# Reshaping a nanobody against a RelE/ParE family toxin

The starting design was a nanobody that sat against its target using both its binding loops and one face of its framework. The target was a RelE/ParE family toxin from a type II toxin-antitoxin system of Algoriphagus, and the sequence used may be just one domain of it.

Target sequence: MKVVITKQALESLKDTLDFYIKEVGIPKVTVRKIKSNLLASCKKLSSEPFLGQEEPMLSFLNLGHRRIIEGNFKIVYRVVENQVIVTDFFDTRRNPSKTKV

Starting nanobody: QVQLQESGGGLVQAGGSLRLSCAASGNISINAVTGWYRQAPGKEREFVAGIRSSTITAYADSVKGRFTISRDNAKNTVYLQMNSLKPEDTAVYYCAVFLHPFPPSESGSAYWGQGTQVTVSS

Co-folded model of the target and the binder:
Amino acid sequence: MKVVITKQALESLKDTLDFYIKEVGIPKVTVRKIKSNLLASCKKLSSEPFLGQEEPMLSFLNLGHRRIIEGNFKIVYRVVENQVIVTDFFDTRRNPSKTKV
Amino acid sequence: QVQLQESGGGLVQAGGSLRLSCAASGNISINAVTGWYRQAPGKEREFVAGIRSSTITAYADSVKGRFTISRDNAKNTVYLQMNSLKPEDTAVYYCAVFLHPFPPSESGSAYWGQGTQVTVSS
């Protein structure tokens, strides 16, 4: 099954990783590793699109949101029209003020 | 763009009532979905109540029969009437507005207010 990462999900991830570098002071090599691990976890969904559980925060929307956990992140996705659509990368330690759905 | 303002929080004795308001500014579609969420210290943010359409509502099991969500479209405001409050209801309450994904290959938008504190004393 094809995995598509939305531009909004990529922007969300970039914002968080930029915050890690600029404000937290995490080394760039460590941040690149975090990104690589997240993308590798997304790739697993191509063969296991229902690996993630339903996302409790979003189940009310009735839009089929699921999640998998990688490190401190939730990878939020939907299965739509025979595709995996990754809608957000959410750092579970941060305020969800910019969650994507 | 949508901006949300919660109000109506405060300190109340157990068994009391509060009504929270979520006023939205900007152009909100009739298809917008609004939810109330809460977060207690040291806990994850959890769903409380939501309104998906003019008549479709949902509630967390812990608040069913005590809380009522409603919408006033003329005022662009969603309310959460909270009755029979318990100390366990103590949390920061957030409203959120969700816009449907379009096209399906994109993310939908979610907008959050800054929260209003509800404290229920025993």
């Amino acid at each position: 099954m094809k995995v598509v990462i939305t531009k909004q999900a990529l922007e969300s991830l970039k914002d968080t990783l930029d915050f890690y570098i600029k404000e937290v002071g995490i080394p760039k090599v460590t941040v690149r590793k975090i990104k690589s691990n997240l993308l590798a976890s997304c790739k697993k969904l191509s063969s296991e699109p229902f690996l993630g559980q339903e996302e409790p925060m979003l189940s009310f929307l009735n839009l089929g949101h699921r999640r998998i956990i990688e490190g401190n992140f939730k990878i939020v996705y939907r299965v739509v029209e025979n595709q995996v659509i990754v809608t957000d990368f959410f750092d579970t330690r941060r305020n969800p003020s910019k969650t994507k759905v | 763009q949508v901006q949300l303002q919660e109000s109506g929080g405060g300190l109340v004795q157990a068994g009391g009532s509060l009504r929270l308001s979520c006023a939205a500014s900007g152009n909100i579609s009739i298809n917008a979905v609004t939810g109330w969420y809460r977060q207690a210290p040291g806990k994850e943010r959890e769903f409380v109540a939501g309104i998906r359409s003019s008549t479709i509502t949902a509630y967390a099991d812990s608040v069913k029969g005590r809380f009522t969500i409603s919408r006033d479209n003329a005022k662009n405001t969603v309310y959460l009437q909270m009755n029979s409050l318990k100390p366990e209801d103590t949390a920061v309450y957030y409203c959120a507005v969700f816009l449907h994904p379009f096209p399906p290959s994109e993310s939908g938008s979610a907008y959050w207010g800054q929260g209003t504190q509800v404290t229920v004393s025993s």

All structures and outcomes here were computed, with nothing measured in an assay. Residues are numbered sequentially along each chain, without an antibody numbering scheme.

The nanobody's V33, F47, R52 and A58 gathered around the target's F60, while its F98 lay against the target's L58, L61 and V101. In the third binding loop, CDR3, S107 and G108 supplied hydrogen bonds. From the framework, Y37 and W112 met the target's M57, and R45 hydrogen-bonded to the target's N95.

Each mutant carried a single nanobody replacement and was compared with the incumbent, the best design so far, from which it was made.

## 1. R to W at position 52

The mutant with R to W at position 52 was predicted to be strongly affinity-reducing. This CDR2 arginine had rested against the target's F60 and L61, and with tryptophan the nanobody could not be placed reliably. A broad, rigid ring may be a poor substitute for a flexible, charged chain here.

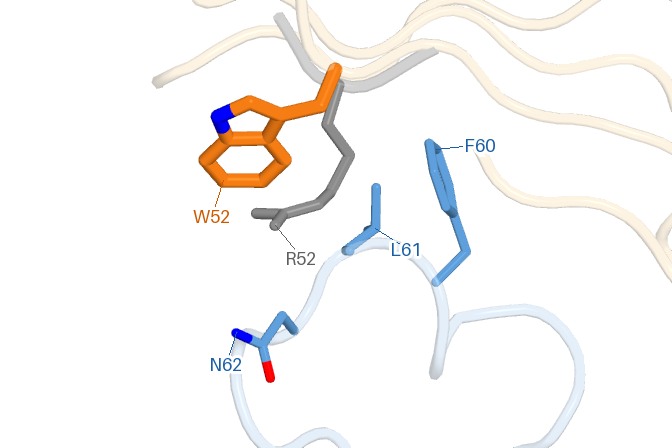
R to W at position 52, overlaid on the earlier pose, with the old side chain in gray, the new in orange and target residues F60, L61 and N62 in blue. The close-ups each come from a single predicted structure, whose polar contacts are dashed; a bond that most other predictions lack is treated as absent in the text.

## 2. G to P at position 108

Against the incumbent, G to P at position 108 was predicted to lose heavily on binding. The glycine had made a backbone-to-backbone hydrogen bond with the target's V101, and the mutant had no dependable pose. Proline lacks a backbone NH and restricts the chain's shape, either of which could have upset that pairing.

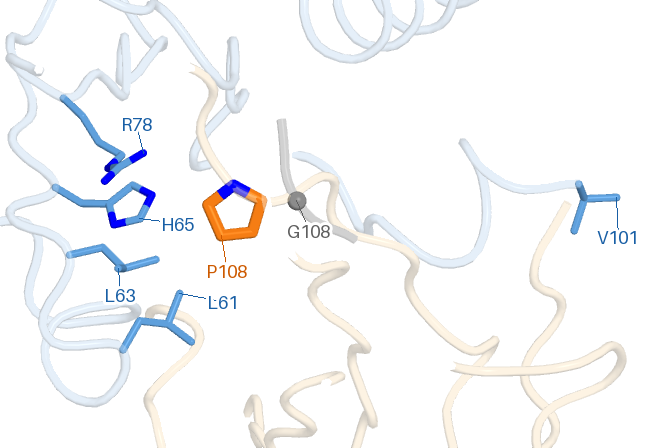
G to P at position 108, with target residues L61, L63, H65, R78 and V101.

## 3. G to R at position 108

For binding to the target, G to R at position 108 was computed to be very unfavorable. Arginine retains a backbone NH that could bond to the target's V101, yet no clear binding arrangement emerged. This suggested that glycine's small size or flexibility mattered too.

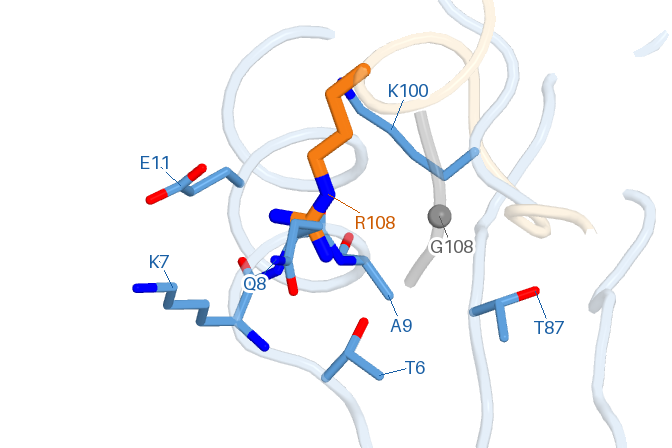
G to R at position 108, overlaid on the earlier pose, with target residues including T6, Q8, T87 and K100.

## 4. R to F at position 52

The prediction classed R to F at position 52 as sharply affinity-reducing. Phenylalanine might seem a natural partner for the target's F60 and L61, which arginine had touched, but the nanobody's placement became uncertain. As with tryptophan, hydrophobic neighbors were apparently not enough to make a ring fit.

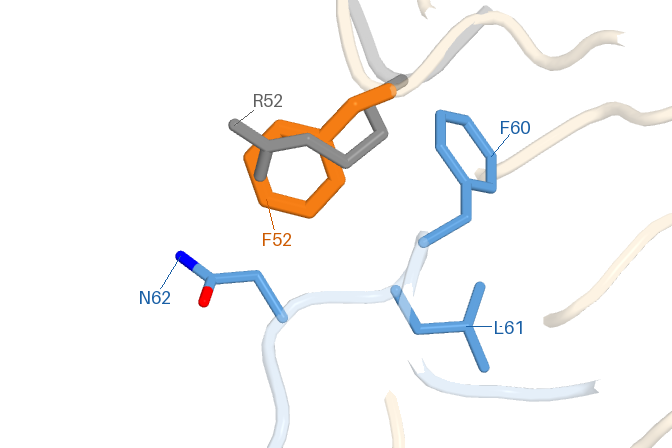
R to F at position 52, overlaid on the earlier pose, with target residues F60, L61 and N62.

## 5. E to L at position 106

E to L at position 106 lost to the incumbent on predicted binding. The glutamate had only grazed the target's T6 and Q8. In a shifted pose, leucine settled against the target's M57, L58 and F90, with a backbone hydrogen bond to its D88. The nanobody's P103 also gained contact with target T87, and its P104 with target L61 and L63.

In exchange, the nanobody's R45 lost its hydrogen bond to target N95, and its F98 and H100 parted from target L61 and L63, respectively. The new packing seemingly did not repay what the shift cost.

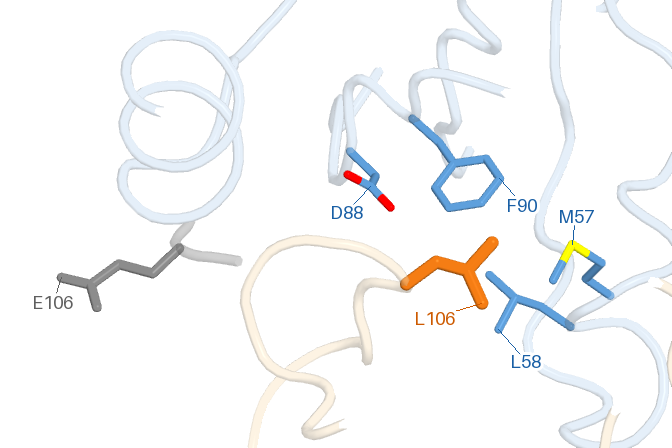
E to L at position 106, with the old binder overlaid on the new pose beside target residues M57, L58, D88 and F90.

## 6. F to L at position 98

F to L at position 98 was modelled as highly unfavorable for binding. Phenylalanine had bridged the target's L58, L61 and V101, and leucine gave no trustworthy pose. Although still hydrophobic, the smaller side chain may have been unable to span that patch.

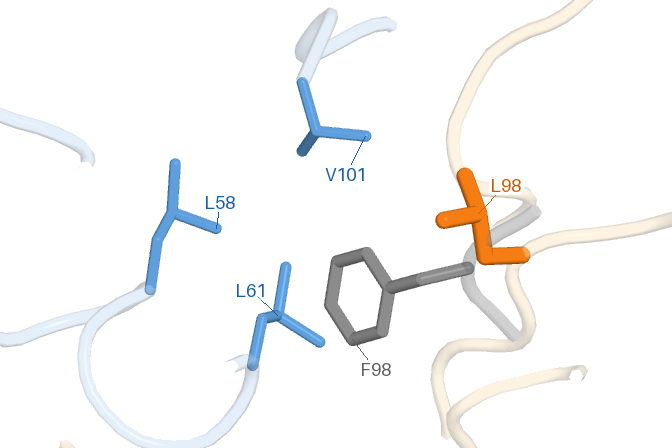
F to L at position 98, overlaid on the earlier pose, with target residues L58, L61 and V101.

## 7. E to I at position 106

The mutant with E to I at position 106 was computed to be severely affinity-reducing. It had no reliable placement, a result that glutamate's faint contact with the target's T6 and Q8 does not explain. The loop may prefer a polar residue here to hold its shape.

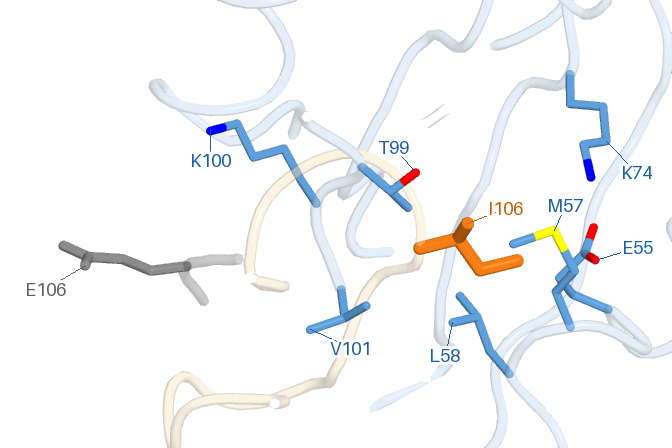
E to I at position 106, overlaid on the earlier pose, with target residues including M57, L58, K74 and V101.

## 8. S to G at position 107

Against the incumbent, S to G at position 107 was expected to lose on binding by a wide margin. Serine had hydrogen-bonded to the target's T6 and T87 backbone while nestling against its Q8 and T87. With glycine the pose was unresolved, plausibly because the hydroxyl was gone and the loop had become floppier.

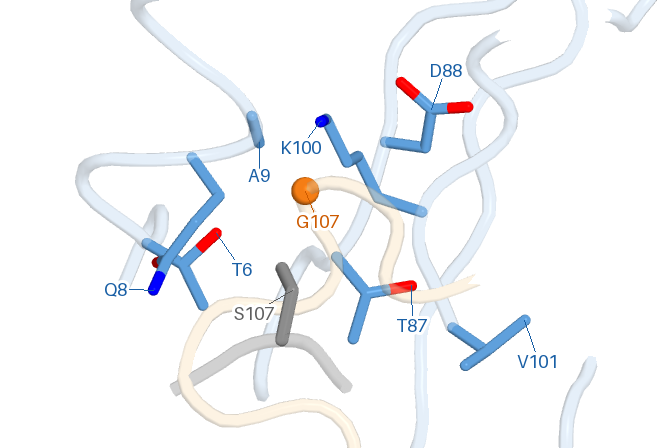
S to G at position 107, overlaid on the earlier pose, with target residues including T6, Q8 and T87.

## 9. G to D at position 50

With this target, G to D at position 50 was predicted to be very unfavorable. The CDR2 glycine had just brushed the target's F60, and the aspartate mutant could not be positioned with confidence. A negative charge crowded beside that hydrophobic ring was probably hard to accommodate.

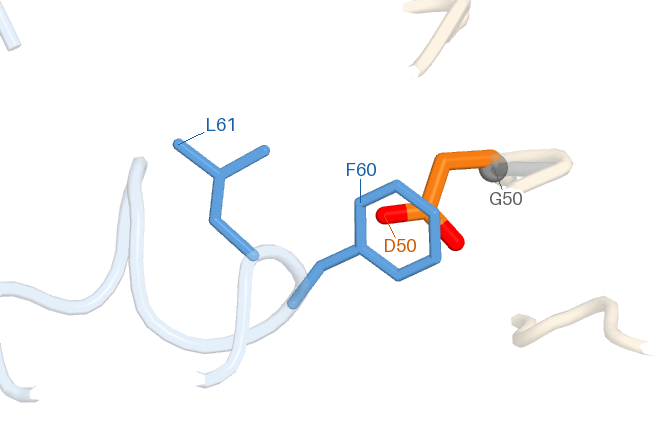
G to D at position 50, overlaid on the earlier pose, with target residues F60 and L61.

## 10. F to Y at position 98

F to Y at position 98 was classed as strongly affinity-reducing in the prediction. Tyrosine added only a hydroxyl to the ring that had met the target's L58, L61 and V101, yet no convincing pose remained. Together with the leucine result, this suggested a site selective for both shape and nonpolar character.

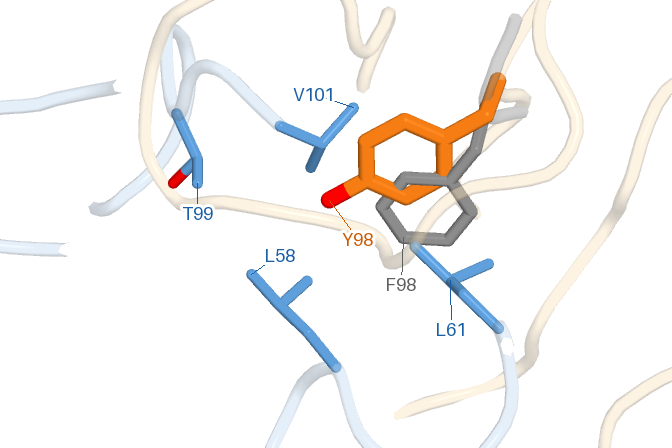
F to Y at position 98, overlaid on the earlier pose, with target residues L58, L61, T99 and V101.

## 11. S to R at position 105

Against the incumbent, S to R at position 105 was predicted to win on binding, and it was carried forward. Serine had skimmed the target's T6 and I85, and arginine made similarly light contact with those residues and the target's V4.

The gains appeared elsewhere: the nanobody's E44 formed a salt bridge with target R67, and its S109 hydrogen-bonded to target K100. Arginine may have helped indirectly, by altering how the loop settled, since its own contacts do not account for the improvement.

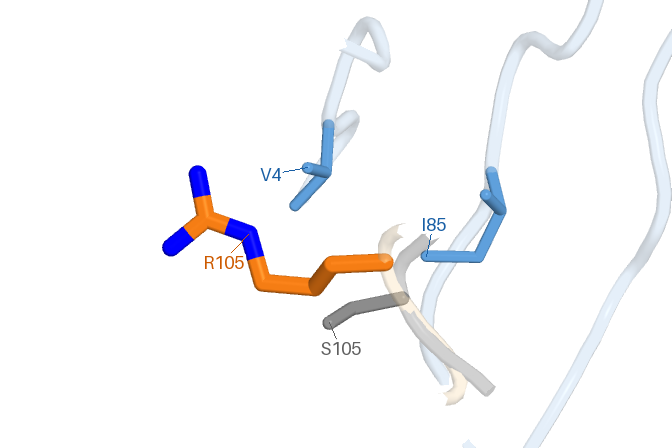
S to R at position 105, with target residues V4 and I85.

## 12. R to S at position 52

On the new incumbent, R to S at position 52 was computed to be unfavorable for binding. Here arginine had only lightly touched the target's F60, L61 and N62, while serine held no lasting contact, presumably for lack of reach. New packing between the nanobody's F102 and the target's V101 did not make up the difference.

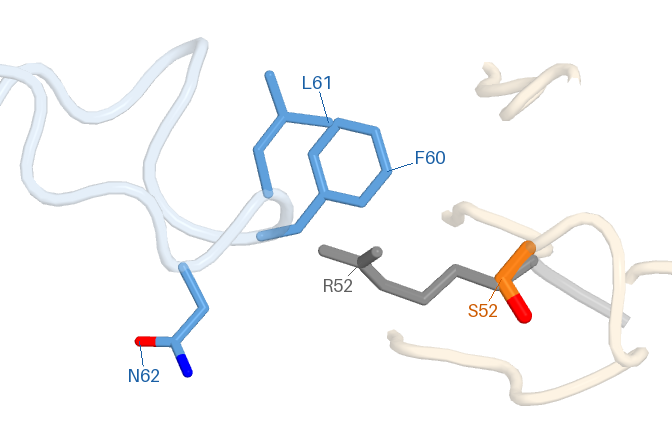
R to S at position 52, with target residues F60, L61 and N62.

## 13. A to I at position 58

The mutant with A to I at position 58 was predicted to be affinity-enhancing. In the incumbent, this CDR2 alanine had scarcely reached the target's F60, whereas isoleucine packed against it. The larger hydrophobic side chain probably filled spare room beside the ring. This mutant became the incumbent, carrying both R105 and I58.

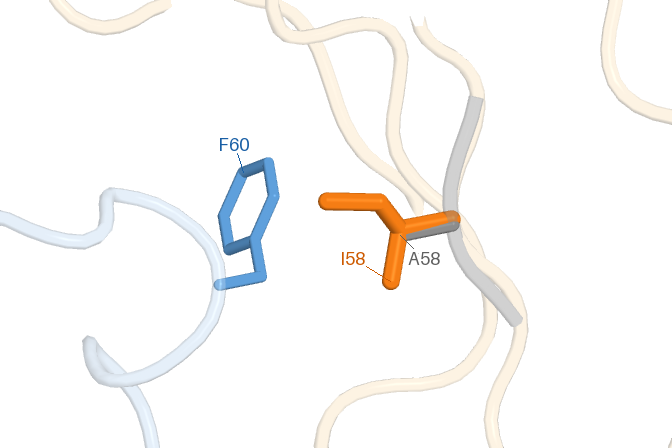
A to I at position 58, with target residue F60.

## 14. A to V at position 110

A to V at position 110 fell far behind the incumbent on predicted binding. Alanine's backbone had hydrogen-bonded to that of the target's T99, but valine made only glancing contact with target T99 and V101.

The nanobody's Y111 also lost its hydrogen bond and packing with target K98, and its W112 lost a backbone bond to target S97, although its R45 gained contact with target P96. The branched side chain may have pried apart a closely paired stretch of the two chains.

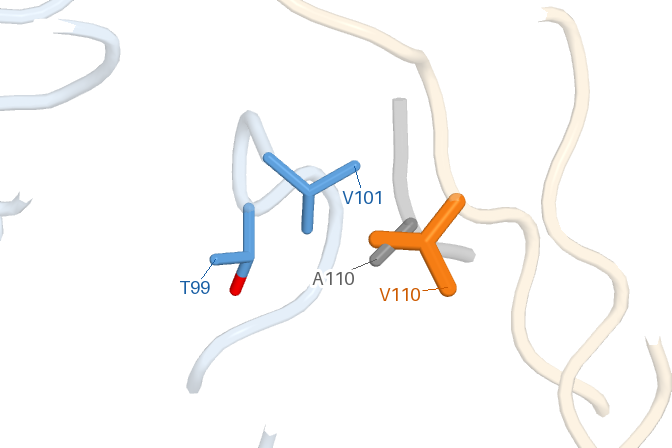
A to V at position 110, with target residues T99 and V101.

## 15. R to S at position 52, alongside I58

With I58 in place, R to S at position 52 was again modelled as unfavorable for binding. The incumbent's arginine hydrogen-bonded to the target's F60 backbone and lay against its L61 and N62. Serine kept none of this, likely because its hydroxyl sits on too short a chain.

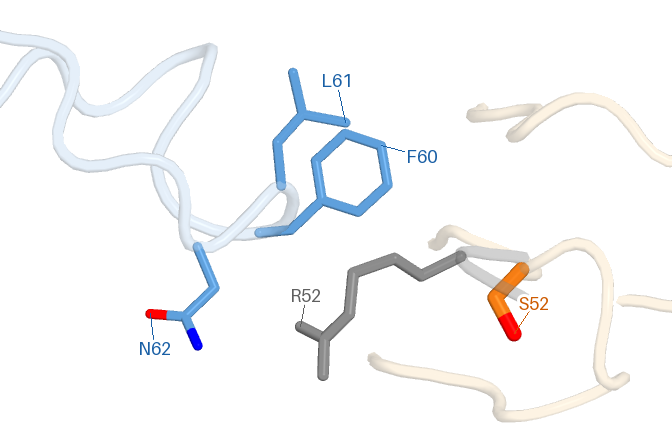
R to S at position 52, shown beside target residues F60, L61 and N62.

## 16. E to L at position 106, alongside I58 and R105

In this background, E to L at position 106 was predicted to be strongly affinity-reducing. Glutamate had still only grazed the target's T6 and Q8, and this time leucine found no stable partner.

The nanobody's R45 and P101 gained packing on target P96 and L63, respectively. However, its F98 left target L58, and its S107 and A110 lost their hydrogen bonds to the target backbone at T87 and T99. Position 106 thus appeared to influence how the rest of CDR3 was seated.

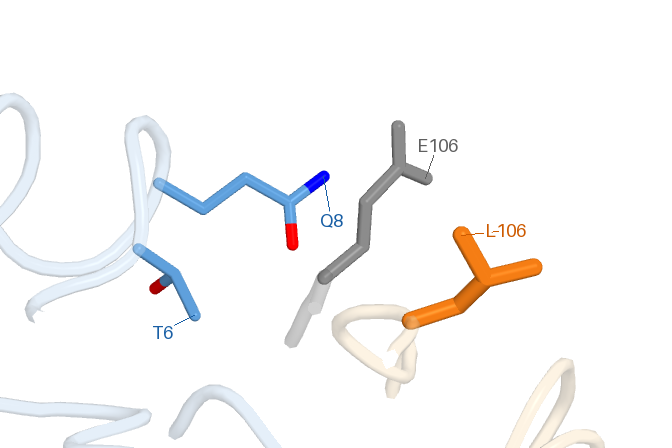
E to L at position 106, with target residues T6 and Q8.

## 17. R to I at position 52

Against the incumbent, R to I at position 52 was expected to lose badly on binding. Arginine's contacts with the target's F60, L61 and N62 gave way to an uncertain pose. Isoleucine had suited position 58, but here it may have failed for want of length and a hydrogen-bonding tip.

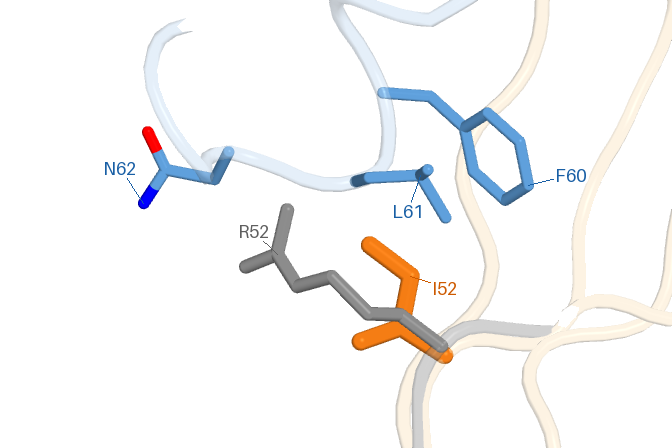
R to I at position 52, overlaid on the earlier pose, with target residues F60, L61 and N62.

## 18. R to T at position 52

For binding to the target, R to T at position 52 was computed to be unfavorable. Like serine, threonine made no persistent contact where arginine had reached the target's F60, L61 and N62. Small polar residues seemed less disruptive here than hydrophobic ones, though still inferior to arginine.

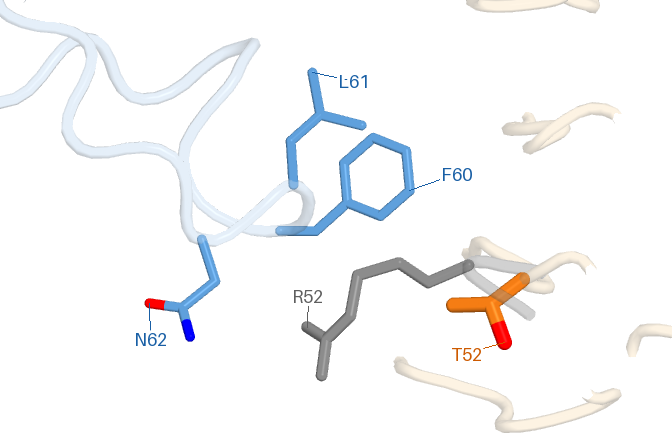
R to T at position 52, with target residues F60, L61 and N62.

## 19. G to L at position 108

The prediction classed G to L at position 108 as sharply affinity-reducing. Leucine kept the backbone hydrogen bond to the target's V101 and added packing against its L63 and V101. Farther away, the nanobody's E44 lost its salt bridge to target R67, and its R45 lost contact with target M57. Making room for a side chain may have disturbed the wider fit, consistent with the proline and arginine results.

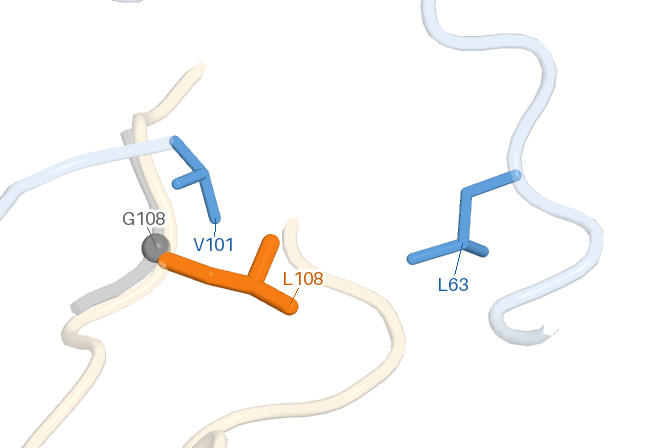
G to L at position 108, with target residues L63 and V101.

## The best design

The best design came from mutant 13, combining S to R at position 105 with A to I at position 58. Its predicted binding was far better than the starting design's, and its interface was modelled with confidence.

Final sequence: QVQLQESGGGLVQAGGSLRLSCAASGNISINAVTGWYRQAPGKEREFVAGIRSSTITIYADSVKGRFTISRDNAKNTVYLQMNSLKPEDTAVYYCAVFLHPFPPRESGSAYWGQGTQVTVSS

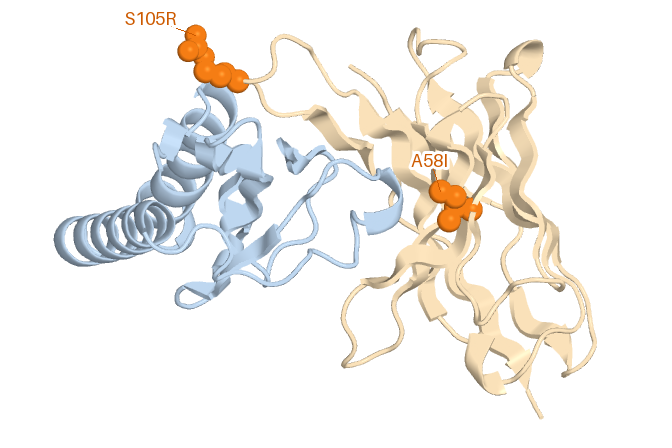
The whole final complex, with the target in pale blue, the nanobody in pale orange and its changed side chains, I58 and R105, as orange spheres.

## What this target wants from a binder

The predictions favored close hydrophobic packing around the target's F60 and L61, supplied by the nanobody's V33, F47, I58 and F98. Isoleucine improved on alanine at position 58, while position 98 preferred phenylalanine to both leucine and tyrosine. Beside this patch, position 52 favored arginine, whose long chain could pack while its tip reached the target backbone.

They also favored keeping nanobody residues 108 to 112 paired with the target's tail, S97 to V101, with small residues at G108 and A110 and a hydrogen-bonding serine just before them at 107. Arginine was preferred to serine at position 105, apparently for indirect reasons. The framework completed the modelled interface, with Y37, R45 and W112 on the target's M57 and E44 paired with the target's R67, although no replacement tested these positions.

The changes to avoid, on these predictions, were hydrophobic or short side chains at nanobody position 52, aspartate at 50, leucine or isoleucine at 106, loss of the serine at 107, and added bulk at 108 or 110. Extra local packing was not favored when it came at the expense of contacts elsewhere in the interface.